# Editing an antibody against a Paracoccus DUF4238 protein

The starting design is an antibody Fv whose heavy chain (HC) and light chain (LC) close around a loop in a DUF4238 domain-containing protein from Paracoccus.

Target sequence: MANRSHYLPRASVISKLSVMDQALILDAHRRRLEEEAGRYVLKTCVGRREVLRSVRDRMRRLTKTANELGFWLDSEKEAT

Starting design: VH: EVQLVESGGGLVQPGGSLRLSCAASGFTFSDYHMNWVRQAPGKGLEWVANISSDGGTTYYVDSVRGRFTISRDNAKNSLYLQMNSLRAEDTAVYYCARLLAMFTPRGGSEEAYWGQGTLVTVSS VL: DIQMTQSPSTLSASVGDRVTITCRASQSILSALAWYQQKPRKAPKLLIYKASNLASGVPSRFSGSGSGTEFTLTISSLQPDDFATYYCQQYFISPYTFGGGTKVEIK

Folding the sequences together gives this model.
Amino acid sequence: MANRSHYLPRASVISKLSVMDQALILDAHRRRLEEEAGRYVLKTCVGRREVLRSVRDRMRRLTKTANELGFWLDSEKEAT
Amino acid sequence: EVQLVESGGGLVQPGGSLRLSCAASGFTFSDYHMNWVRQAPGKGLEWVANISSDGGTTYYVDSVRGRFTISRDNAKNSLYLQMNSLRAEDTAVYYCARLLAMFTPRGGSEEAYWGQGTLVTVSS
Amino acid sequence: DIQMTQSPSTLSASVGDRVTITCRASQSILSALAWYQQKPRKAPKLLIYKASNLASGVPSRFSGSGSGTEFTLTISSLQPDDFATYYCQQYFISPYTFGGGTKVEIK
């Protein structure tokens, strides 16, 4: 079954899964966000800024949820 | 050019307290989770604690939970370890470390950096 | 907590030998495993990340393999600079944990 949710559940819900399933759902959601951002990085289209802002906000929430579960996700590096 | 410099180690009696500091430079400190790792004389490496990049989430090895507090000040590029109720078994070299993350962004850095360590001796 | 069991604890070898060190996790850590080299009174140096990727500046005689629960570090032809202690570390989930170490000594 493919990705069944566009939104990441709360850490309290994810924590009830096996540790492996927690890692898989976090990684799947992270990959989806990276793909979504990648589709808009080089585009000059209406709505680009809103999409990238939405992805950034969702990535921030993903990072917080992952960290609360003990899976570290560092922020995307900006200075290199 | 990444540098991590620990300080604050020394000799302390059992039950005493010490505060370790780590000054970071050469990278955007606020982007990375940070760790303390210790090594008792002649022994292996033991992970002690870590803290998320924003400081909001911490984890500790069981033997120090309730006695040690990891913290950070991102404005000062500094990591701290407050050690209370020290015991002889806490005697070790303490390393400040930027360790690998389970998840890194595409194109992110896959690097680990360690300070030189600071010695903590807990002895009567 | 995930326990990391490293073997052997000590290994005697000669320059030119092929050396293999193993590390086992008490549960799957996917490929979130690092190998470190440490020399006396020095901080550890990263050799391998994500089980099989060579870190920057590390000689190609070092290699890593494995996933899940079983991992190996291999030195294809031991050099004098390789006599050191080696640690595996899982970074799948906190608390991070190290193996007990493998000291590689001259025979």

Numbering runs sequentially along each chain. The target's loop spans G70 to S75, and both chains surround its W72. The antibody's CDR-H3 pairs with the loop backbone and reaches the helix carrying target A23, L26 and R30.

All structures here are computed, as are the binding verdicts drawn from them; nothing is measured.

## HC N50W and LC S94Y

Is this pair likely to make the binder stickier? Prediction: no, likely far less sticky.

HC N50 (CDR-H2) packs against target W72, while LC S94 (CDR-L3) hydrogen-bonds to W72 and the G70 backbone. With both enlarged, no reliable pose emerges. Crowding is plausible, though neither substitution can be blamed alone.

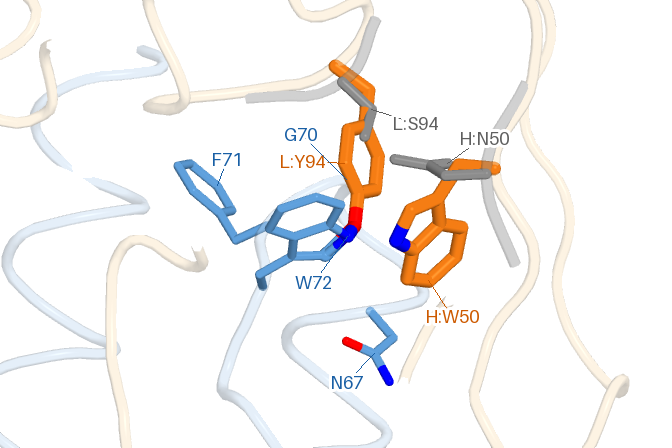
HC N50W and LC S94Y near target N67, G70, F71 and W72, with old side chains gray, new ones orange and target residues blue. These views use one predicted model apiece and draw its polar contacts as dashes; the text follows the consensus of the predictions, so the two can differ.

## HC S53I and LC S28T

Do these substitutions make a weaker binder? Prediction: not weaker, just about equivalent.

HC S53 (CDR-H2) grazes target S75, and isoleucine adds only a brush with T63. LC position 28 (CDR-L1) skims target M20 either way. Both seem too peripheral to matter much, so the start remains the running best.

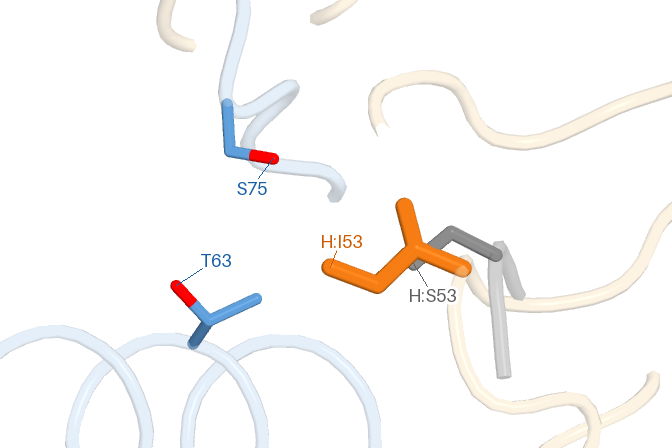
HC S53I beside target T63 and S75.

## HC H33E

Is HC H33E beneficial, detrimental or neutral? Prediction: strongly detrimental.

This CDR-H1 histidine packs against target W72 and hydrogen-bonds to D74. With glutamate, the complex cannot be modelled confidently. Losing the ring and placing a negative charge beside an aspartate probably both hurt.

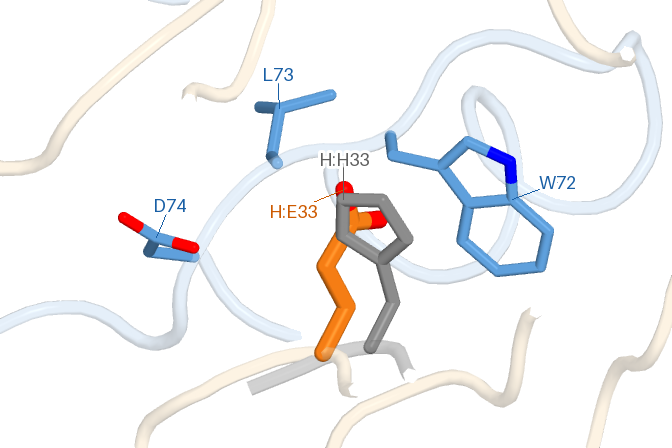
HC H33E with target W72, L73 and D74.

## HC D31H/Y32V

Does HC D31H/Y32V improve recognition of the target? Prediction: yes, recognition improves.

In CDR-H1, H31 keeps the backbone bond to target S75 but packs against E76 instead of S75. V32 takes over the tyrosine's contact with D74, and HC F103 gains a backbone bond to D74. Removing an acid near this acidic stretch may help, although the substitutions are not tested separately. This becomes the running best.

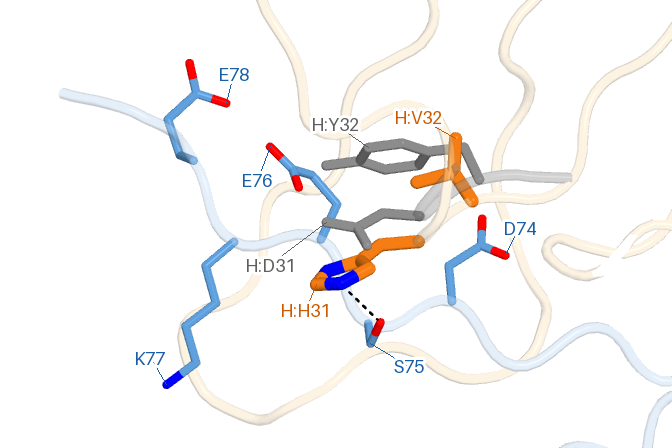
HC D31H/Y32V along target D74 to E78.

## HC H33G/M102F

What is the verdict on HC H33G/M102F? Prediction: very unfavourable; binding drops sharply.

Glycine retains a backbone bond to target D74 but loses the histidine's side-chain bond and its packing on W72 and D74. In CDR-H3, F102 adds contacts with target A23 and F71. Given the H33E result, the missing histidine is the likelier culprit.

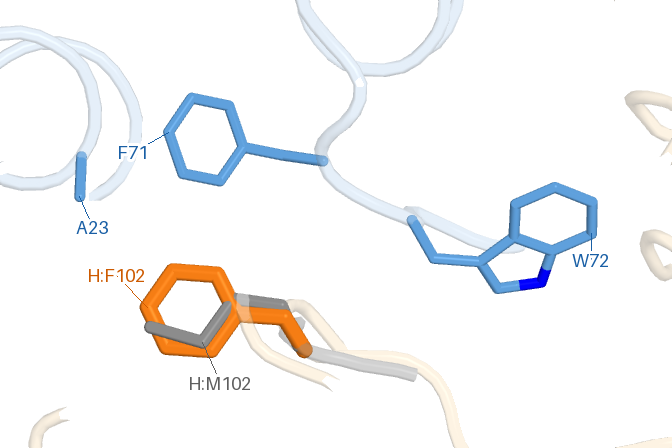
HC M102F beside target A23, F71 and W72.

## HC T57N and LC F92D

Is this pair an upgrade? Prediction: no, a major downgrade.

HC T57 (CDR-H2) rests on target N67 and W72, and LC F92 (CDR-L3) covers V19, A23 and F71. The variant has no dependable pose. Putting a charge against that hydrophobic patch looks costly, but T57N may contribute too.

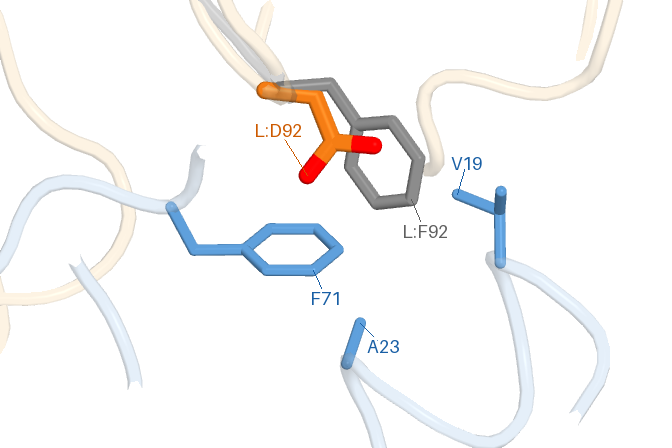
LC F92D laid onto the earlier design's pose, near target V19, A23 and F71.

## HC Y59G

Is HC Y59G likely to make the binder stickier? Prediction: no, likely much less sticky.

This CDR-H2 tyrosine hydrogen-bonds to the backbone of target N67, E68 and G70 and packs against G70 and W72. Glycine leaves only a faint touch on W72, and LC S94 loses its bond to that residue too. The tyrosine apparently secures the entrance to the loop.

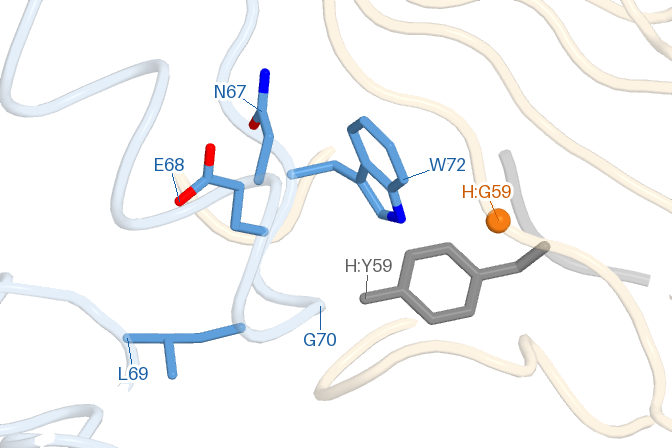
HC Y59G with target N67 to G70 and W72.

## HC F27M/L99I

Does HC F27M/L99I make a weaker binder? Prediction: yes, a weaker binder.

F27 (CDR-H1) only brushes target E76, as L99 (CDR-H3) does D74, and neither replacement keeps a consistent contact. HC Y59 also loses its bond to target N67. These small losses explain little; the original residues may support the antibody's loop shapes.

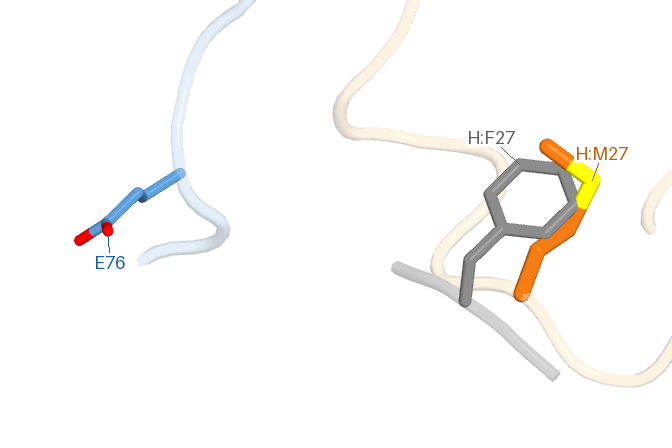
HC F27M near target E76.

## HC N50Q/R98E

Which label fits HC N50Q/R98E: beneficial, detrimental or neutral? Prediction: neutral.

Q50 keeps the packing on target W72 and adds a hydrogen bond. At the base of CDR-H3, R98 grazes target E76, whereas E98 forms a salt bridge with K77. HC T57, meanwhile, slips off W72. The new polar contacts bring no net gain, perhaps because they displace water, and the running best stands.

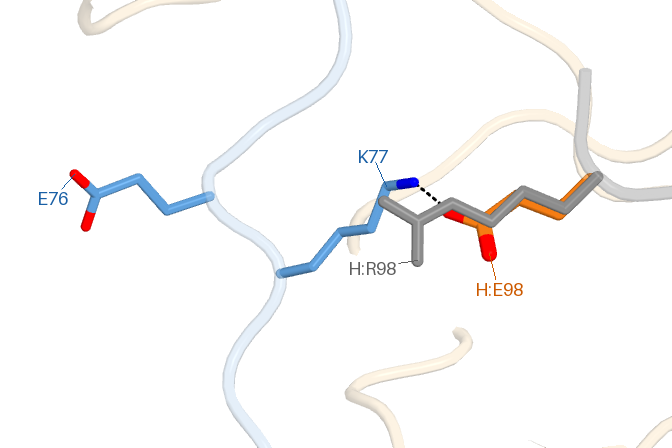
HC R98E beside target E76 and K77.

## HC A101N

Does HC A101N improve recognition? Prediction: no, recognition worsens.

This CDR-H3 alanine fits against target W72 and D74. Asparagine gains a hydrogen bond to D74 but gives up the W72 packing, and neighbouring HC M102 loses its backbone bond to W72. The larger, polar side chain seems to disturb the pairing between loops.

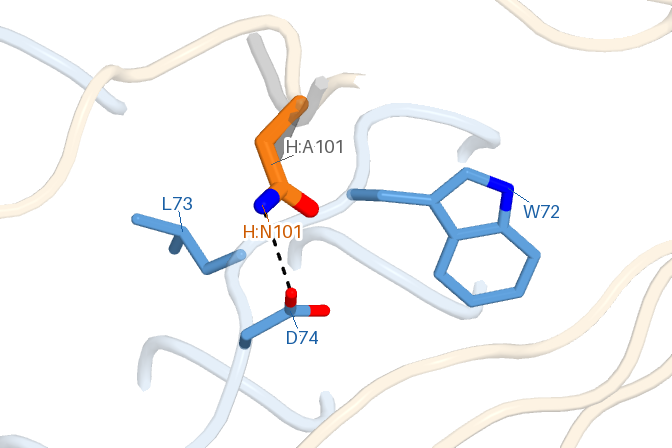
HC A101N with target W72, L73 and D74.

## HC M102F/F103M

What verdict does HC M102F/F103M earn? Prediction: favourable; binding goes up.

Swapping these CDR-H3 neighbours preserves their backbone bonds to the target loop. F102 adds packing on target A23 and F71, while M103 keeps L26, D27, F71 and L73 but releases R30. The pair may fill this largely hydrophobic surface better, which also strengthens the case against H33G earlier. This is the new running best.

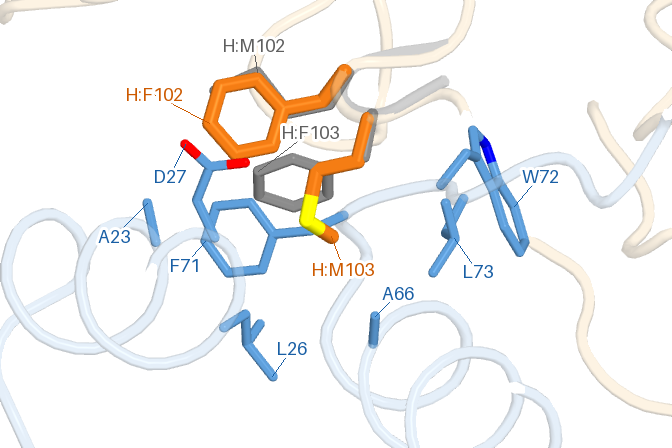
HC M102F/F103M among target A23, L26, D27, A66, F71, W72 and L73.

## HC V32M/Y59P

Is HC V32M/Y59P an upgrade? Prediction: no, a steep downgrade.

M32 packs on target D74 as valine does. P59 still meets W72 but loses the tyrosine's packing on G70 and its bonds to the E68 and G70 backbone. The echo of Y59G points to the missing tyrosine.

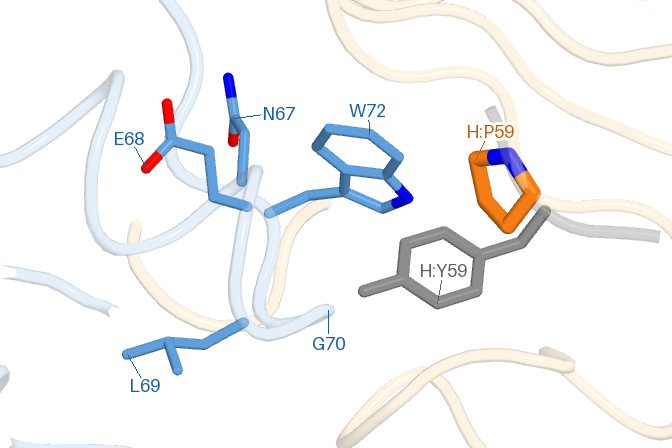
HC Y59P with target N67 to G70 and W72.

## LC S28A

Is LC S28A likely to make the binder stickier? Prediction: no, likely unchanged.

Alanine skims target M20 just as serine and threonine do, suggesting that this CDR-L1 edge position needs no hydroxyl. The substitution is not carried forward.

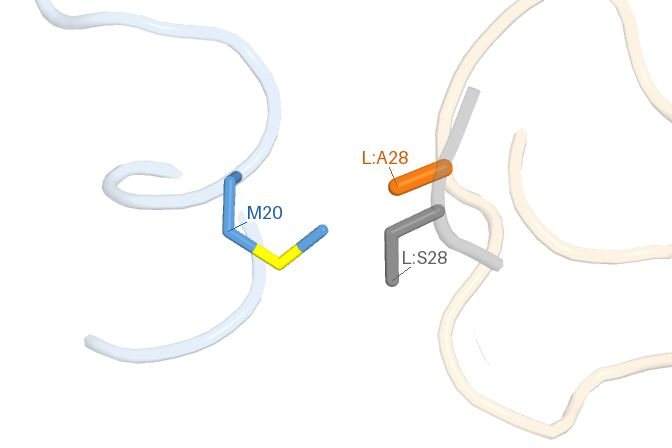
LC S28A near target M20.

## HC F102L and LC Y96R

Does this pair make a weaker binder? Prediction: yes, a much weaker one.

HC L102 keeps contact with target F71 but no longer reaches A23. In CDR-L3, replacing Y96 with arginine reduces packing on target W72 to a glancing touch, and HC A101 loses W72 as well. Either lost aromatic ring could account for the drop.

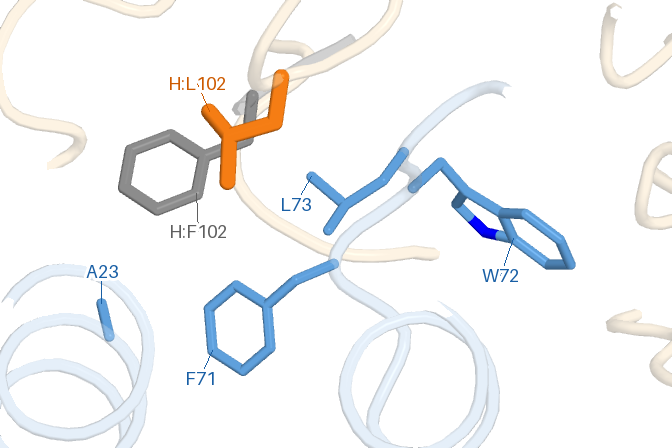
HC F102L with target A23, F71, W72 and L73.

## HC T104L

Is HC T104L beneficial, detrimental or neutral? Prediction: detrimental.

This CDR-H3 threonine lightly touches target R30, E34, L73 and D74, and leucine keeps all but D74. HC H31 also loses a bond to the target's E76 backbone, but so does the neutral LC S28A design. The contacts offer no clear explanation.

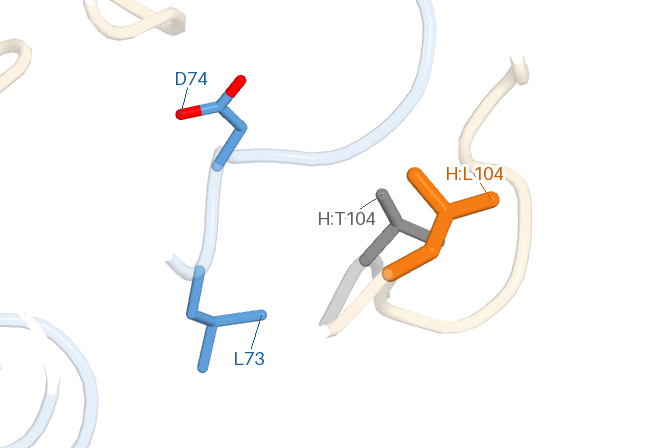
HC T104L beside target L73 and D74.

## HC P105W

Does HC P105W improve recognition? Prediction: yes, recognition improves.

The CDR-H3 proline only grazes the target. Tryptophan packs against target R30, L33, E34, M59, L62, L73 and E76 and hydrogen-bonds to the D74 backbone. Its broad ring appears to fill an unused space between helices. HC R98 also gains a salt bridge with target E78, and this design becomes the running best.

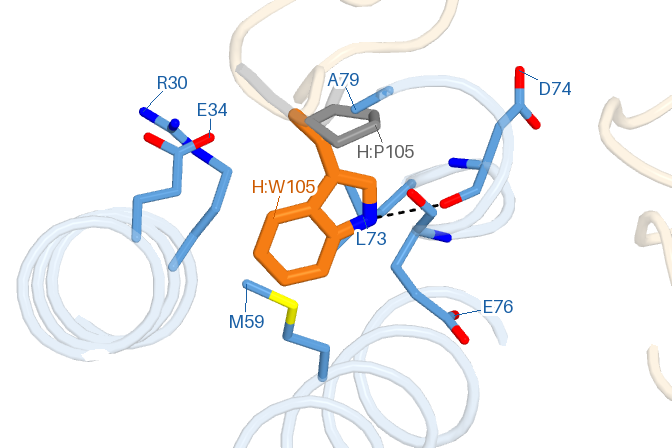
HC P105W among target R30, E34, M59, L73, D74, E76 and A79.

## The best design

The overall best carries HC D31H/Y32V/M102F/F103M/P105W with an unchanged LC. Its interface is confidently modelled, and it is predicted to bind far better than the start.

Final design: VH: EVQLVESGGGLVQPGGSLRLSCAASGFTFSHVHMNWVRQAPGKGLEWVANISSDGGTTYYVDSVRGRFTISRDNAKNSLYLQMNSLRAEDTAVYYCARLLAFMTWRGGSEEAYWGQGTLVTVSS VL: DIQMTQSPSTLSASVGDRVTITCRASQSILSALAWYQQKPRKAPKLLIYKASNLASGVPSRFSGSGSGTEFTLTISSLQPDDFATYYCQQYFISPYTFGGGTKVEIK

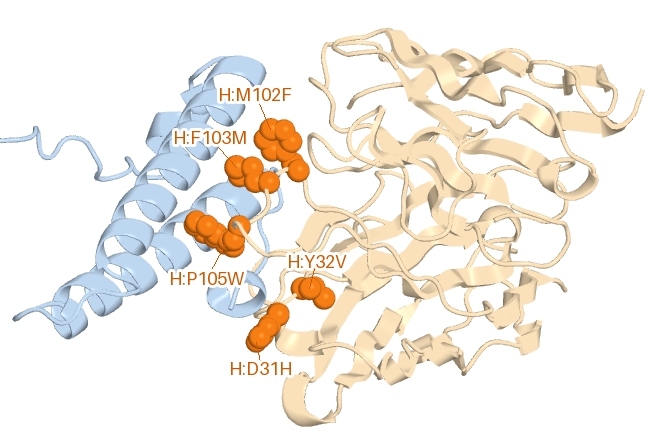
The final complex, with the target pale blue, the binder pale orange and side chains that differ from the start as orange spheres.

## What this target wants

The predictions favor a close fit around target W72: histidine at HC 33, which also bonds to D74, tyrosine at HC 59 to reach the loop backbone, and a small alanine at HC 101. LC F92, S94 and Y96 look worth keeping, although each is changed only in a pair.

On the helices, the predictions favor large hydrophobic side chains from CDR-H3: F102 with M103 over target A23, L26, F71 and L73, and W105 reaching L33, M59 and L62. HC H31 with V32 suits the mostly acidic stretch from target D74 to E78, while LC 28 tolerates small replacements.

They argue against an acid at HC 33, leucine at HC 104 and, more tentatively, crowding W72 or replacing interface aromatics with charged residues. An extra hydrogen bond or salt bridge is no assurance of better predicted binding, especially when it costs packing on W72.